# Side-chain substitutions in a minibinder against KdsC

The target was the 3-deoxy-D-manno-octulosonate 8-phosphate phosphatase KdsC from Myxococcota.

Target sequence: MPSSQAKSEDQRARLASIELLTFDIDGTLTDATTWWAGEPVGWVQRYSVRDGEALLRIARAGLTVVPLSRNKTASARRRVEHLGCATDWLGVTDKIAALEQICARHGGVRPEHVLHVGDGLDDAPVFERVGLGVAVADAHPGALSAAHLVLQAVGGARAIEELELRLRSADNPRLLDRQASARGPA

Starting minibinder sequence: MEEIIYIFASYFKDKNGKYYLVFEAYKEVNGKVTLIKEKIIEITPEEQSKINPEDKEEKAKKELSK

Predicted structure:
Amino acid sequence: MPSSQAKSEDQRARLASIELLTFDIDGTLTDATTWWAGEPVGWVQRYSVRDGEALLRIARAGLTVVPLSRNKTASARRRVEHLGCATDWLGVTDKIAALEQICARHGGVRPEHVLHVGDGLDDAPVFERVGLGVAVADAHPGALSAAHLVLQAVGGARAIEELELRLRSADNPRLLDRQASARGPA
Amino acid sequence: MEEIIYIFASYFKDKNGKYYLVFEAYKEVNGKVTLIKEKIIEITPEEQSKINPEDKEEKAKKELSK
């Protein structure tokens, strides 16, 4: 029988070591659906206010959060801006190259201290590069296979909220709970 | 009372590439989150790919109540 204590300690140790969180948008922050809202609006997506609140709490607690996505829509950019996140790595086509830029831009954070949460086949190489690759429950089979952790939550529901709770349970030192007054982006 | 209970079913791949289905109950009190119950079952990659995400929370509740 594998030791449940040792596995729990490994998962918690990985979570406790995280200094930077990167996240995909489509299928992670959203349910992977989109629709055309006409000109001049363009393609739009639906976002969970609970995950927005969770991202805000994580950032305010002291953990850097960075979107990393192929999505280049105005709608996604507007959501990211509303959450106070950088837009520099929206519309990327090479997520590994982008991950390297993100790490360099953020004090040279080593990839083993990065958590990437995603859902797509293009997230799988990122999972293998970072300290903790996290897939949402309804991710692509390739992402599920490559991830170190598969969440209970599906994309667009409460995936980031679940991840926040797991980070707090691991007592991540960058996640400080002193200013827990959170207001969701309306 | 500010006690909140969270029930999760998740999957973990260990350093040796083995897959596990993990059932967890967390308790949150005044912002502090602690793991209060856990059950871990080794699974195959094929078993992981076939589990319905919508059933995971109820399955976790059942397994953790045993």
């Amino acid at each position: 029988m594998p030791s449940s204590q040792a596995k729990s300690e490994d998962q918690r140790a990985r979570l406790a070591s995280i200094e930077l969180l990167t996240f995909d948008i489509d299928g992670t922050l959203t349910d992977a659906t989109t629709w055309w809202a006409g000109e001049p609006v363009g393609w739009v997506q639906r976002y969970s206010v609970r995950d927005g609140e969770a991202l805000l709490r994580i950032a305010r607690a002291g953990l850097t959060v960075v979107p990393l996505s192929r999505n280049k829509t105005a709608s996604a950019r507007r959501r990211v801006e509303h959450l106070g996140c950088a837009t520099d790595w929206l519309g990327v086509t090479d997520k590994i190259a982008a991950l390297e830029q993100i790490c360099a831009r953020h004090g040279g954070v080593r990839p083993e201290h990065v958590l990437h949460v995603g859902d797509g086949l293009d997230d799988a190489p990122v999972f293998e590069r970072v300290g903790l690759g996290v897939a949402v429950a309804d991710a692509h089979p390739g992402a599920l296979s490559a991830a170190h952790l598969v969440l209970q939550a599906v994309g667009g529901a409460r995936a980031i909220e679940e991840l926040e709770l797991r980070l707090r349970s691991a007592d991540n030192p960058r996640l400080l709970d002193r200013q827990a007054s959170a207001r969701g982006p309306a | 009372m500010e006690e909140i209970i969270y029930i999760f079913a998740s999957y973990f791949k260990d350093k040796n590439g083995k897959y596990y289905l993990v059932f967890e109950a967390y308790k949150e009190v005044n912002g502090k989150v602690t793991l209060i119950k856990e059950k871990i079952i080794e699974i195959t990659p094929e078993e992981q790919s076939k589990i319905n995400p919508e059933d995971k929370e109820e399955k976790a509740k059942k397994e953790l109540s045993k």

All structures and effects described here, whether positive, negative or neutral, were computed rather than measured.

## The binder's sheet and nearby contacts

A9->F, in the binder's first strand, had a negative predicted effect relative to the starting design, the initial reference. A9 had made a backbone hydrogen bond to target Q152, whereas the variant could not be placed reliably on the target. The ring may have been too bulky for such a close approach.

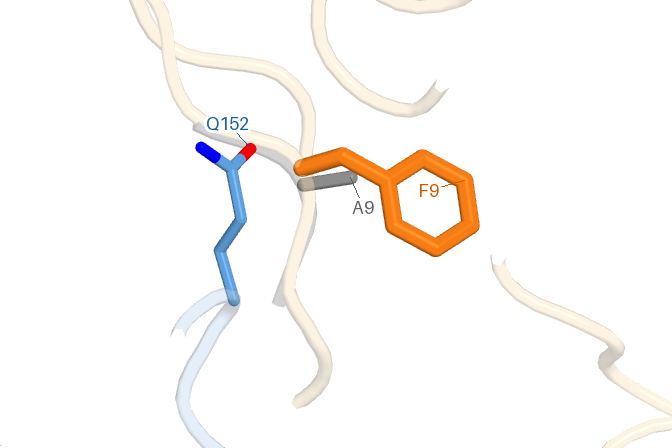
A9->F near target Q152, with the old side chain gray, the new one orange and the target blue. Here and below, any dashes link polar atoms that lie close in one sampled model; only those that persist from model to model count as bonds in the text.

For the loop substitution G31->D, the predicted effect was neutral. Glycine had only grazed target R168 and D177, while aspartate formed a salt bridge with target R178. Such pairs compete with water, which may explain the lack of benefit.

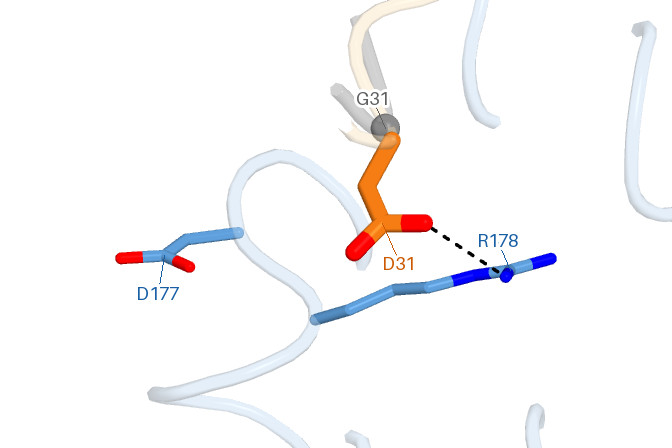
G31->D with target D177 and R178.

K56->Q, in the second helix, left the prediction essentially unchanged. Lysine's hydrogen bond to the backbone of target L151 gave way to faint contact with target Q152, and binder F12 gained packing against target K7. The bond appeared dispensable.

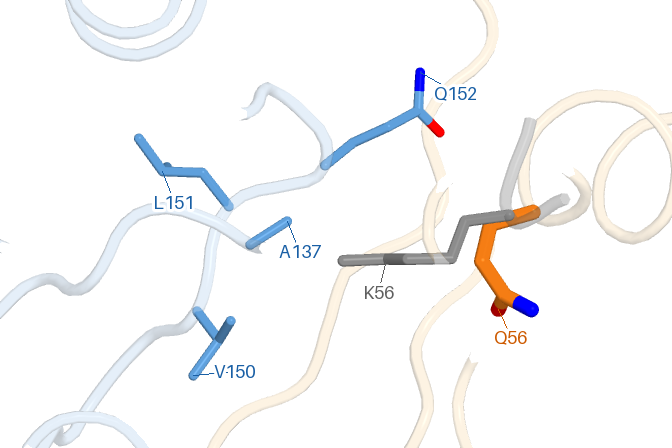
K56->Q with target A137, V150, L151 and Q152.

In the third strand, V33->G gave a negative predicted effect. Valine had rested against target L165, R168 and S169, and without it no dependable complex emerged. Glycine offers no side chain and favors strands poorly, so both packing and fold may have suffered.

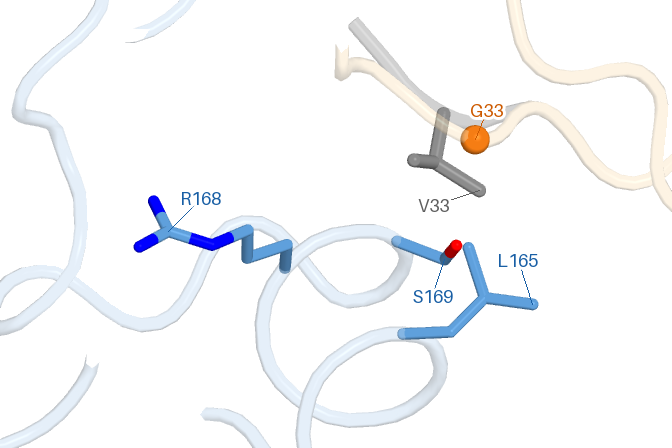
V33->G with target L165, R168 and S169.

The predicted effect of E38->Y, on the same strand, was negative. Glutamate had hydrogen-bonded to target S8, but the tyrosine variant's position on the target was uncertain, leaving no new contacts to interpret.

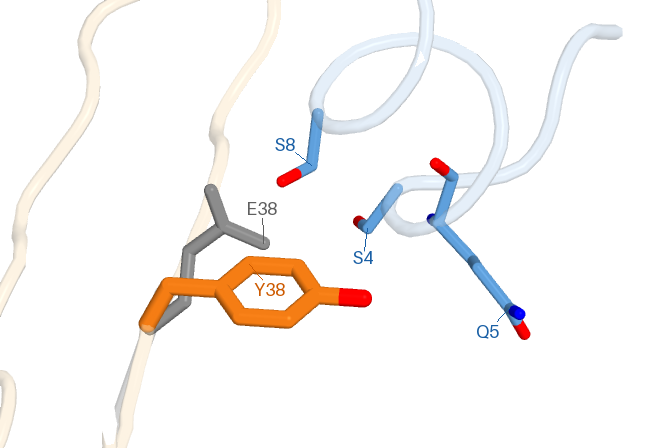
E38->Y with target S4, Q5 and S8.

E38->Q was predicted to be neutral. Glutamine gave up the hydrogen bond and merely brushed target S4, S8 and Q11. Tyrosine's penalty therefore probably came from its size or shape, since both bond and charge could be spared.

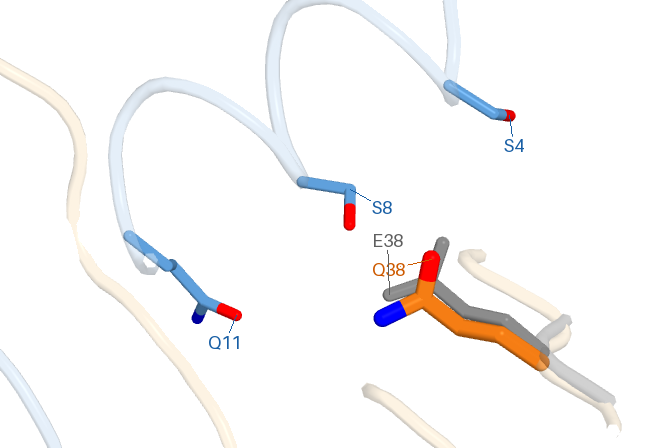
E38->Q with target S4, S8 and Q11.

## Packing against the target's helices

S49->L, in the binder's first helix, had a strongly positive predicted effect. Serine had made no persistent contact, whereas leucine packed against target L144. The longer, nonpolar side chain plausibly covered a hydrophobic surface that serine could not reach. This variant became the reference.

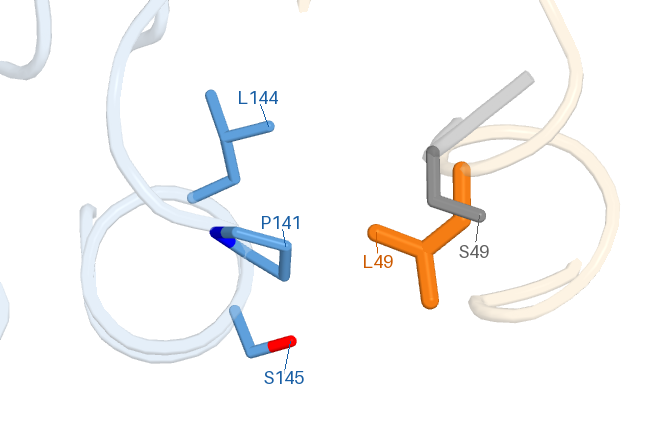
S49->L with target P141, L144 and S145.

On that background, the second-strand substitution Y26->I was negative in the prediction. Tyrosine had spanned target L165 and S169, but isoleucine reached only S169. Binder F8, F12 and I40 gained packing against target R166, R14 and S8, respectively, yet this apparently did not make up for the ring's coverage of L165.

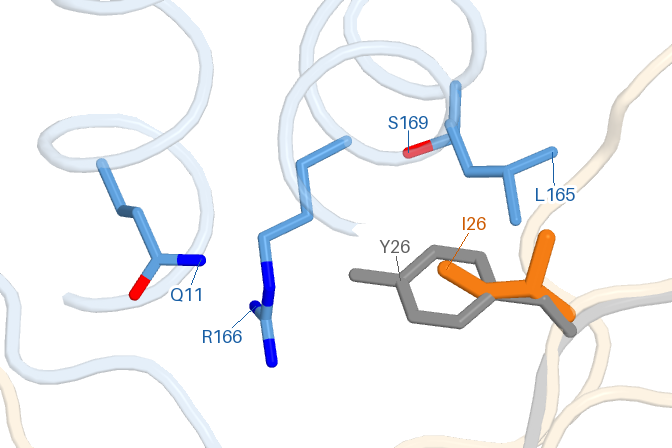
Y26->I with target Q11, L165, R166 and S169.

## Along the target's S145 to V150 segment

K13->Q, in the first strand, produced a large negative predicted effect. Glutamine preserved both the hydrogen bond to the backbone of target S145 and the main-chain pairing with target H148. Packing against H148 disappeared, while binder G31 gained a backbone hydrogen bond to target R168. These modest changes did not explain so large a penalty, although lysine's charge or length may have mattered.

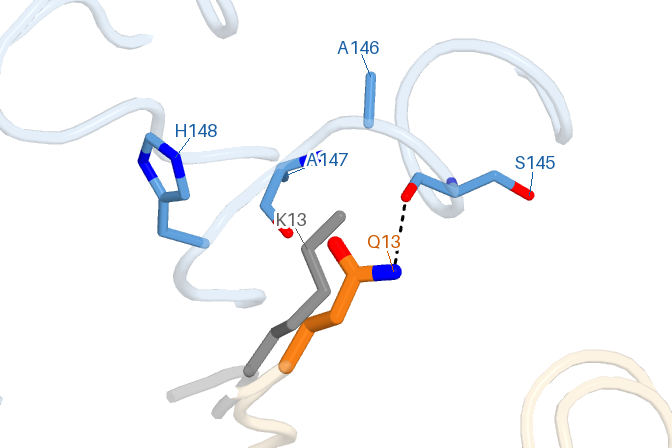
K13->Q with target S145, A146, A147 and H148.

At the neighboring position, the predicted effect of F12->W was positive. In the reference, phenylalanine lay against target K7, D10, Q11, H148 and L149. Tryptophan kept these partners and added target R14 and L132, suggesting that its larger ring better filled the space between helix and loop.

Elsewhere, binder E24 gained a salt bridge with target K7, and binder E38 a hydrogen bond to target S4. Binder K13 and Y20 stopped packing against target H148 and K7, respectively. W12 joined L49 in the reference.

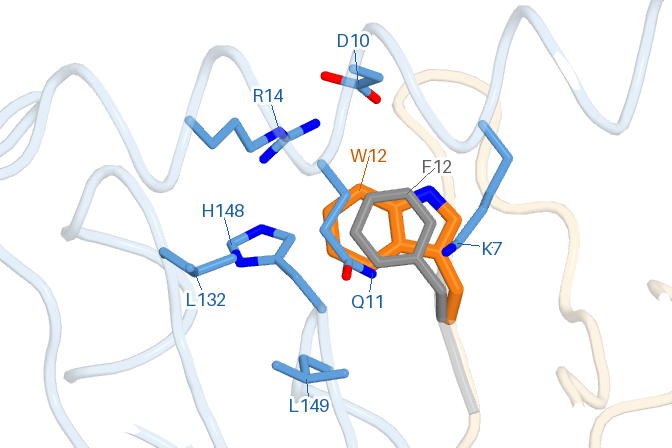
F12->W with target K7, D10, Q11, R14, L132, H148 and L149.

Y19->F, in the second strand, had a neutral predicted effect. Removing the hydroxyl eliminated a hydrogen bond to the backbone of target S145, but the ring packed against that residue, which seemed to serve equally well.

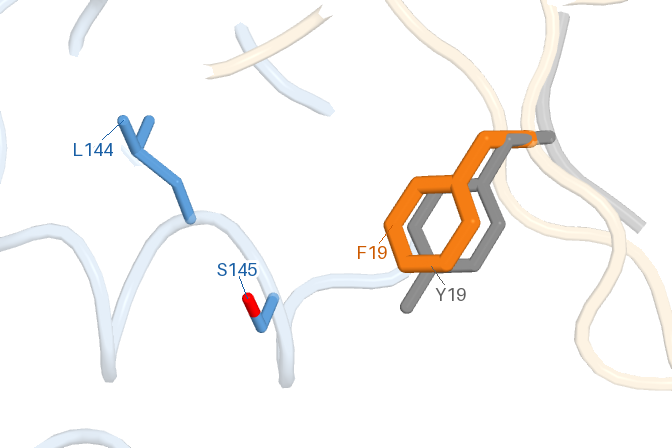
Y19->F with target L144 and S145.

For Y11->T, in the first strand, the predicted effect was large and positive. Threonine retained the main-chain hydrogen bond with target V150 and shed tyrosine's packing against it. Binder I7 regained a backbone hydrogen bond to target Q152, and binder P53 gained contact with target D138. A compact, beta-branched residue suits a strand and may have let this one settle better against the target loop. T11 was carried forward with W12 and L49.

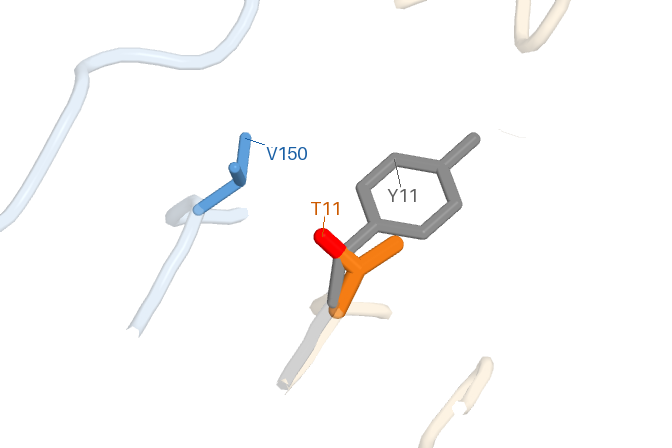
Y11->T with target V150.

## The interface rim and the surroundings of target Q152

E28->H, in the second strand, made no appreciable predicted difference. A salt bridge with target R168 was exchanged for packing against target L165, while binder Y26 lost its own contact with L165. The gain and losses may have balanced.

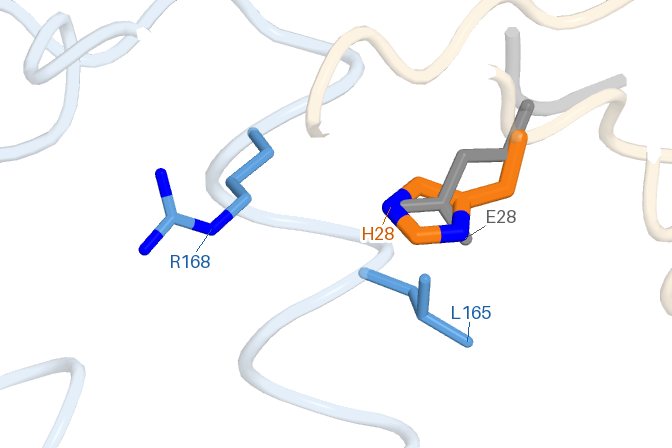
E28->H with target L165 and R168.

The second-helix substitution E57->D had a negative predicted effect. E57 had formed a backbone hydrogen bond to target Q152, which aspartate scarcely contacted. Binder I7 also lost its bond to Q152, although binder Q48 gained packing against target L144. With charge conserved, the shorter side chain probably acted by disturbing the local geometry.

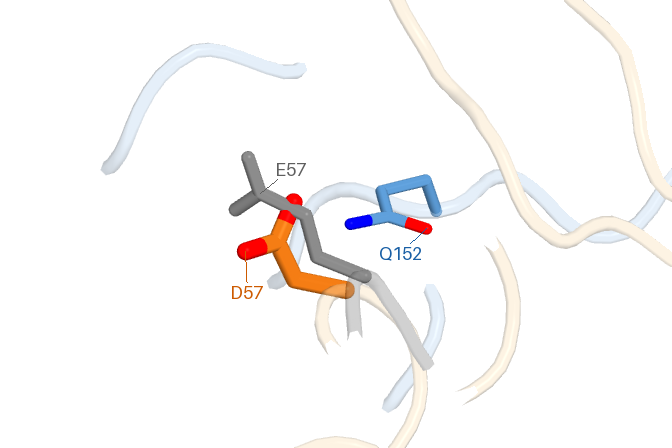
E57->D with target Q152.

With Y20->F, in the second strand, the predicted effect was neutral. Tyrosine had no lasting target contact in this reference. Phenylalanine reached target P2, while binder W12 lost contact with target D10, an apparently even trade.

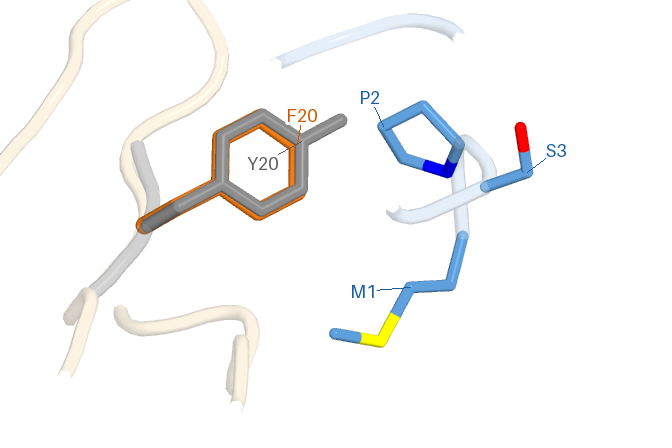
Y20->F with target M1, P2 and S3.

Y19->G yielded a negative predicted effect. Glycine lost the bond to target S145 and made no consistent contact in its place. Binder K13 also lost a hydrogen bond to the backbone of target A146, and binder P53 its packing against target D138. Since phenylalanine had been tolerated, the ring seemed to matter more than the hydroxyl, perhaps also by supporting the sheet.

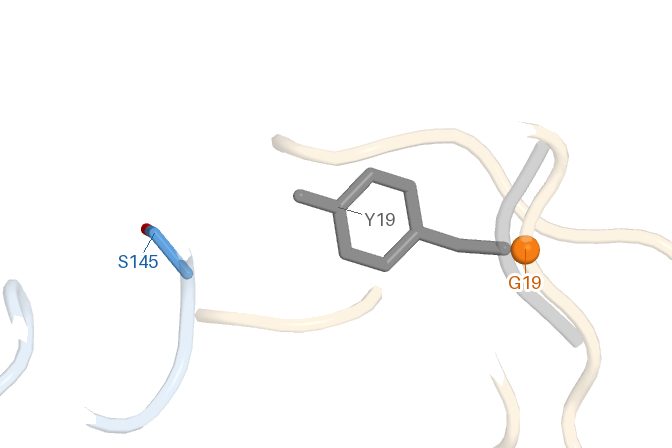
Y19->G with target S145.

The loop substitution N30->Y was neutral by prediction. Neither residue engaged the target steadily, consistent with a position outside the working interface.

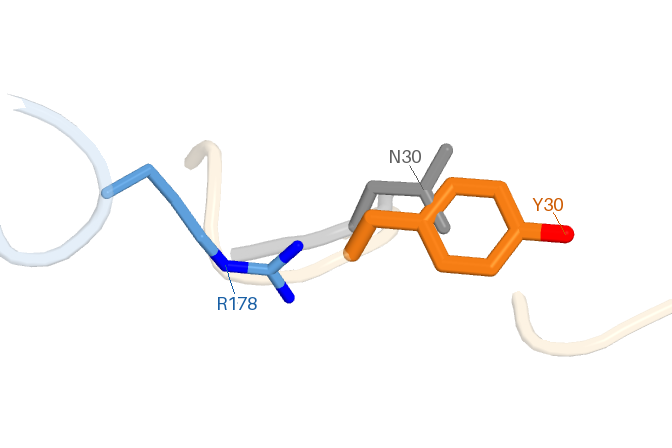
N30->Y with target R178.

In the first strand, F8->D had a negative predicted effect. Phenylalanine had packed against target Q152, E162 and L165. Aspartate still touched Q152, hydrogen-bonded to it and formed a salt bridge with target R158, but it sat near the like charge of E162. Binder A9 gained main-chain pairing with Q152, while binder E24 lost its salt bridge with target K7. Repulsion and lost nonpolar packing probably outweighed the new polar bonds.

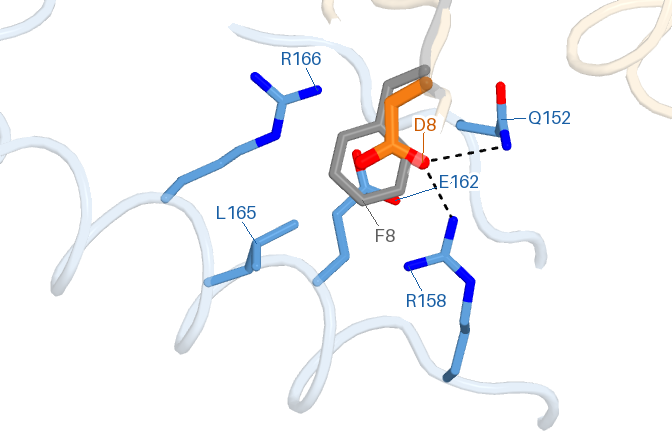
F8->D with target Q152, R158, E162, L165 and R166.

## The interface as a whole

The best design combined Y11->T, F12->W and S49->L. Their joint predicted effect relative to the start was strongly positive, and the interface was modelled with confidence.

Final sequence: MEEIIYIFASTWKDKNGKYYLVFEAYKEVNGKVTLIKEKIIEITPEEQLKINPEDKEEKAKKELSK

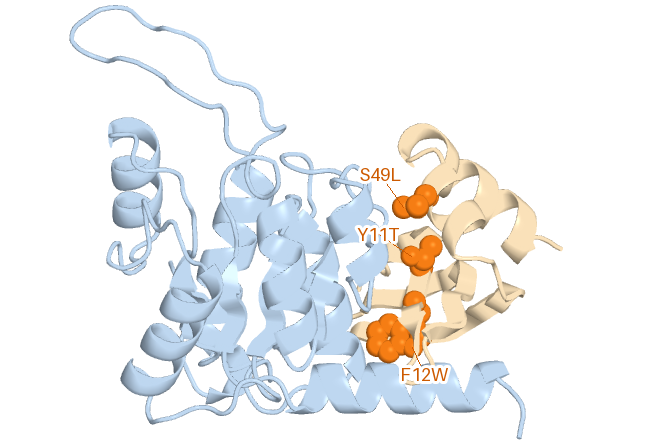
The final complex, with the target pale blue, the binder pale orange and side chains that differ from the start as orange spheres.

The predictions favored a first strand whose backbone bonded along the target loop at H148, V150 and Q152. On that binder strand, they preferred an aromatic ring at position 8, a small residue at 9, compact threonine at 11, broad tryptophan at 12 and lysine at 13.

Around the strand, they favored binder L49 against target P141 and L144, and binder Y26 and V33 against target L165 and S169. An aromatic ring was preferred at binder position 19 beside target S145, and glutamate over aspartate at 57 near target Q152.

The changes to avoid in the binder, according to these models, were large rings at 9 or 38, glycine at 19 or 33, glutamine at 13 and an acid at 8, next to target E162. New contacts at the rim brought no predicted benefit, whereas the gains came from side chains whose size and shape appeared to fit their sites.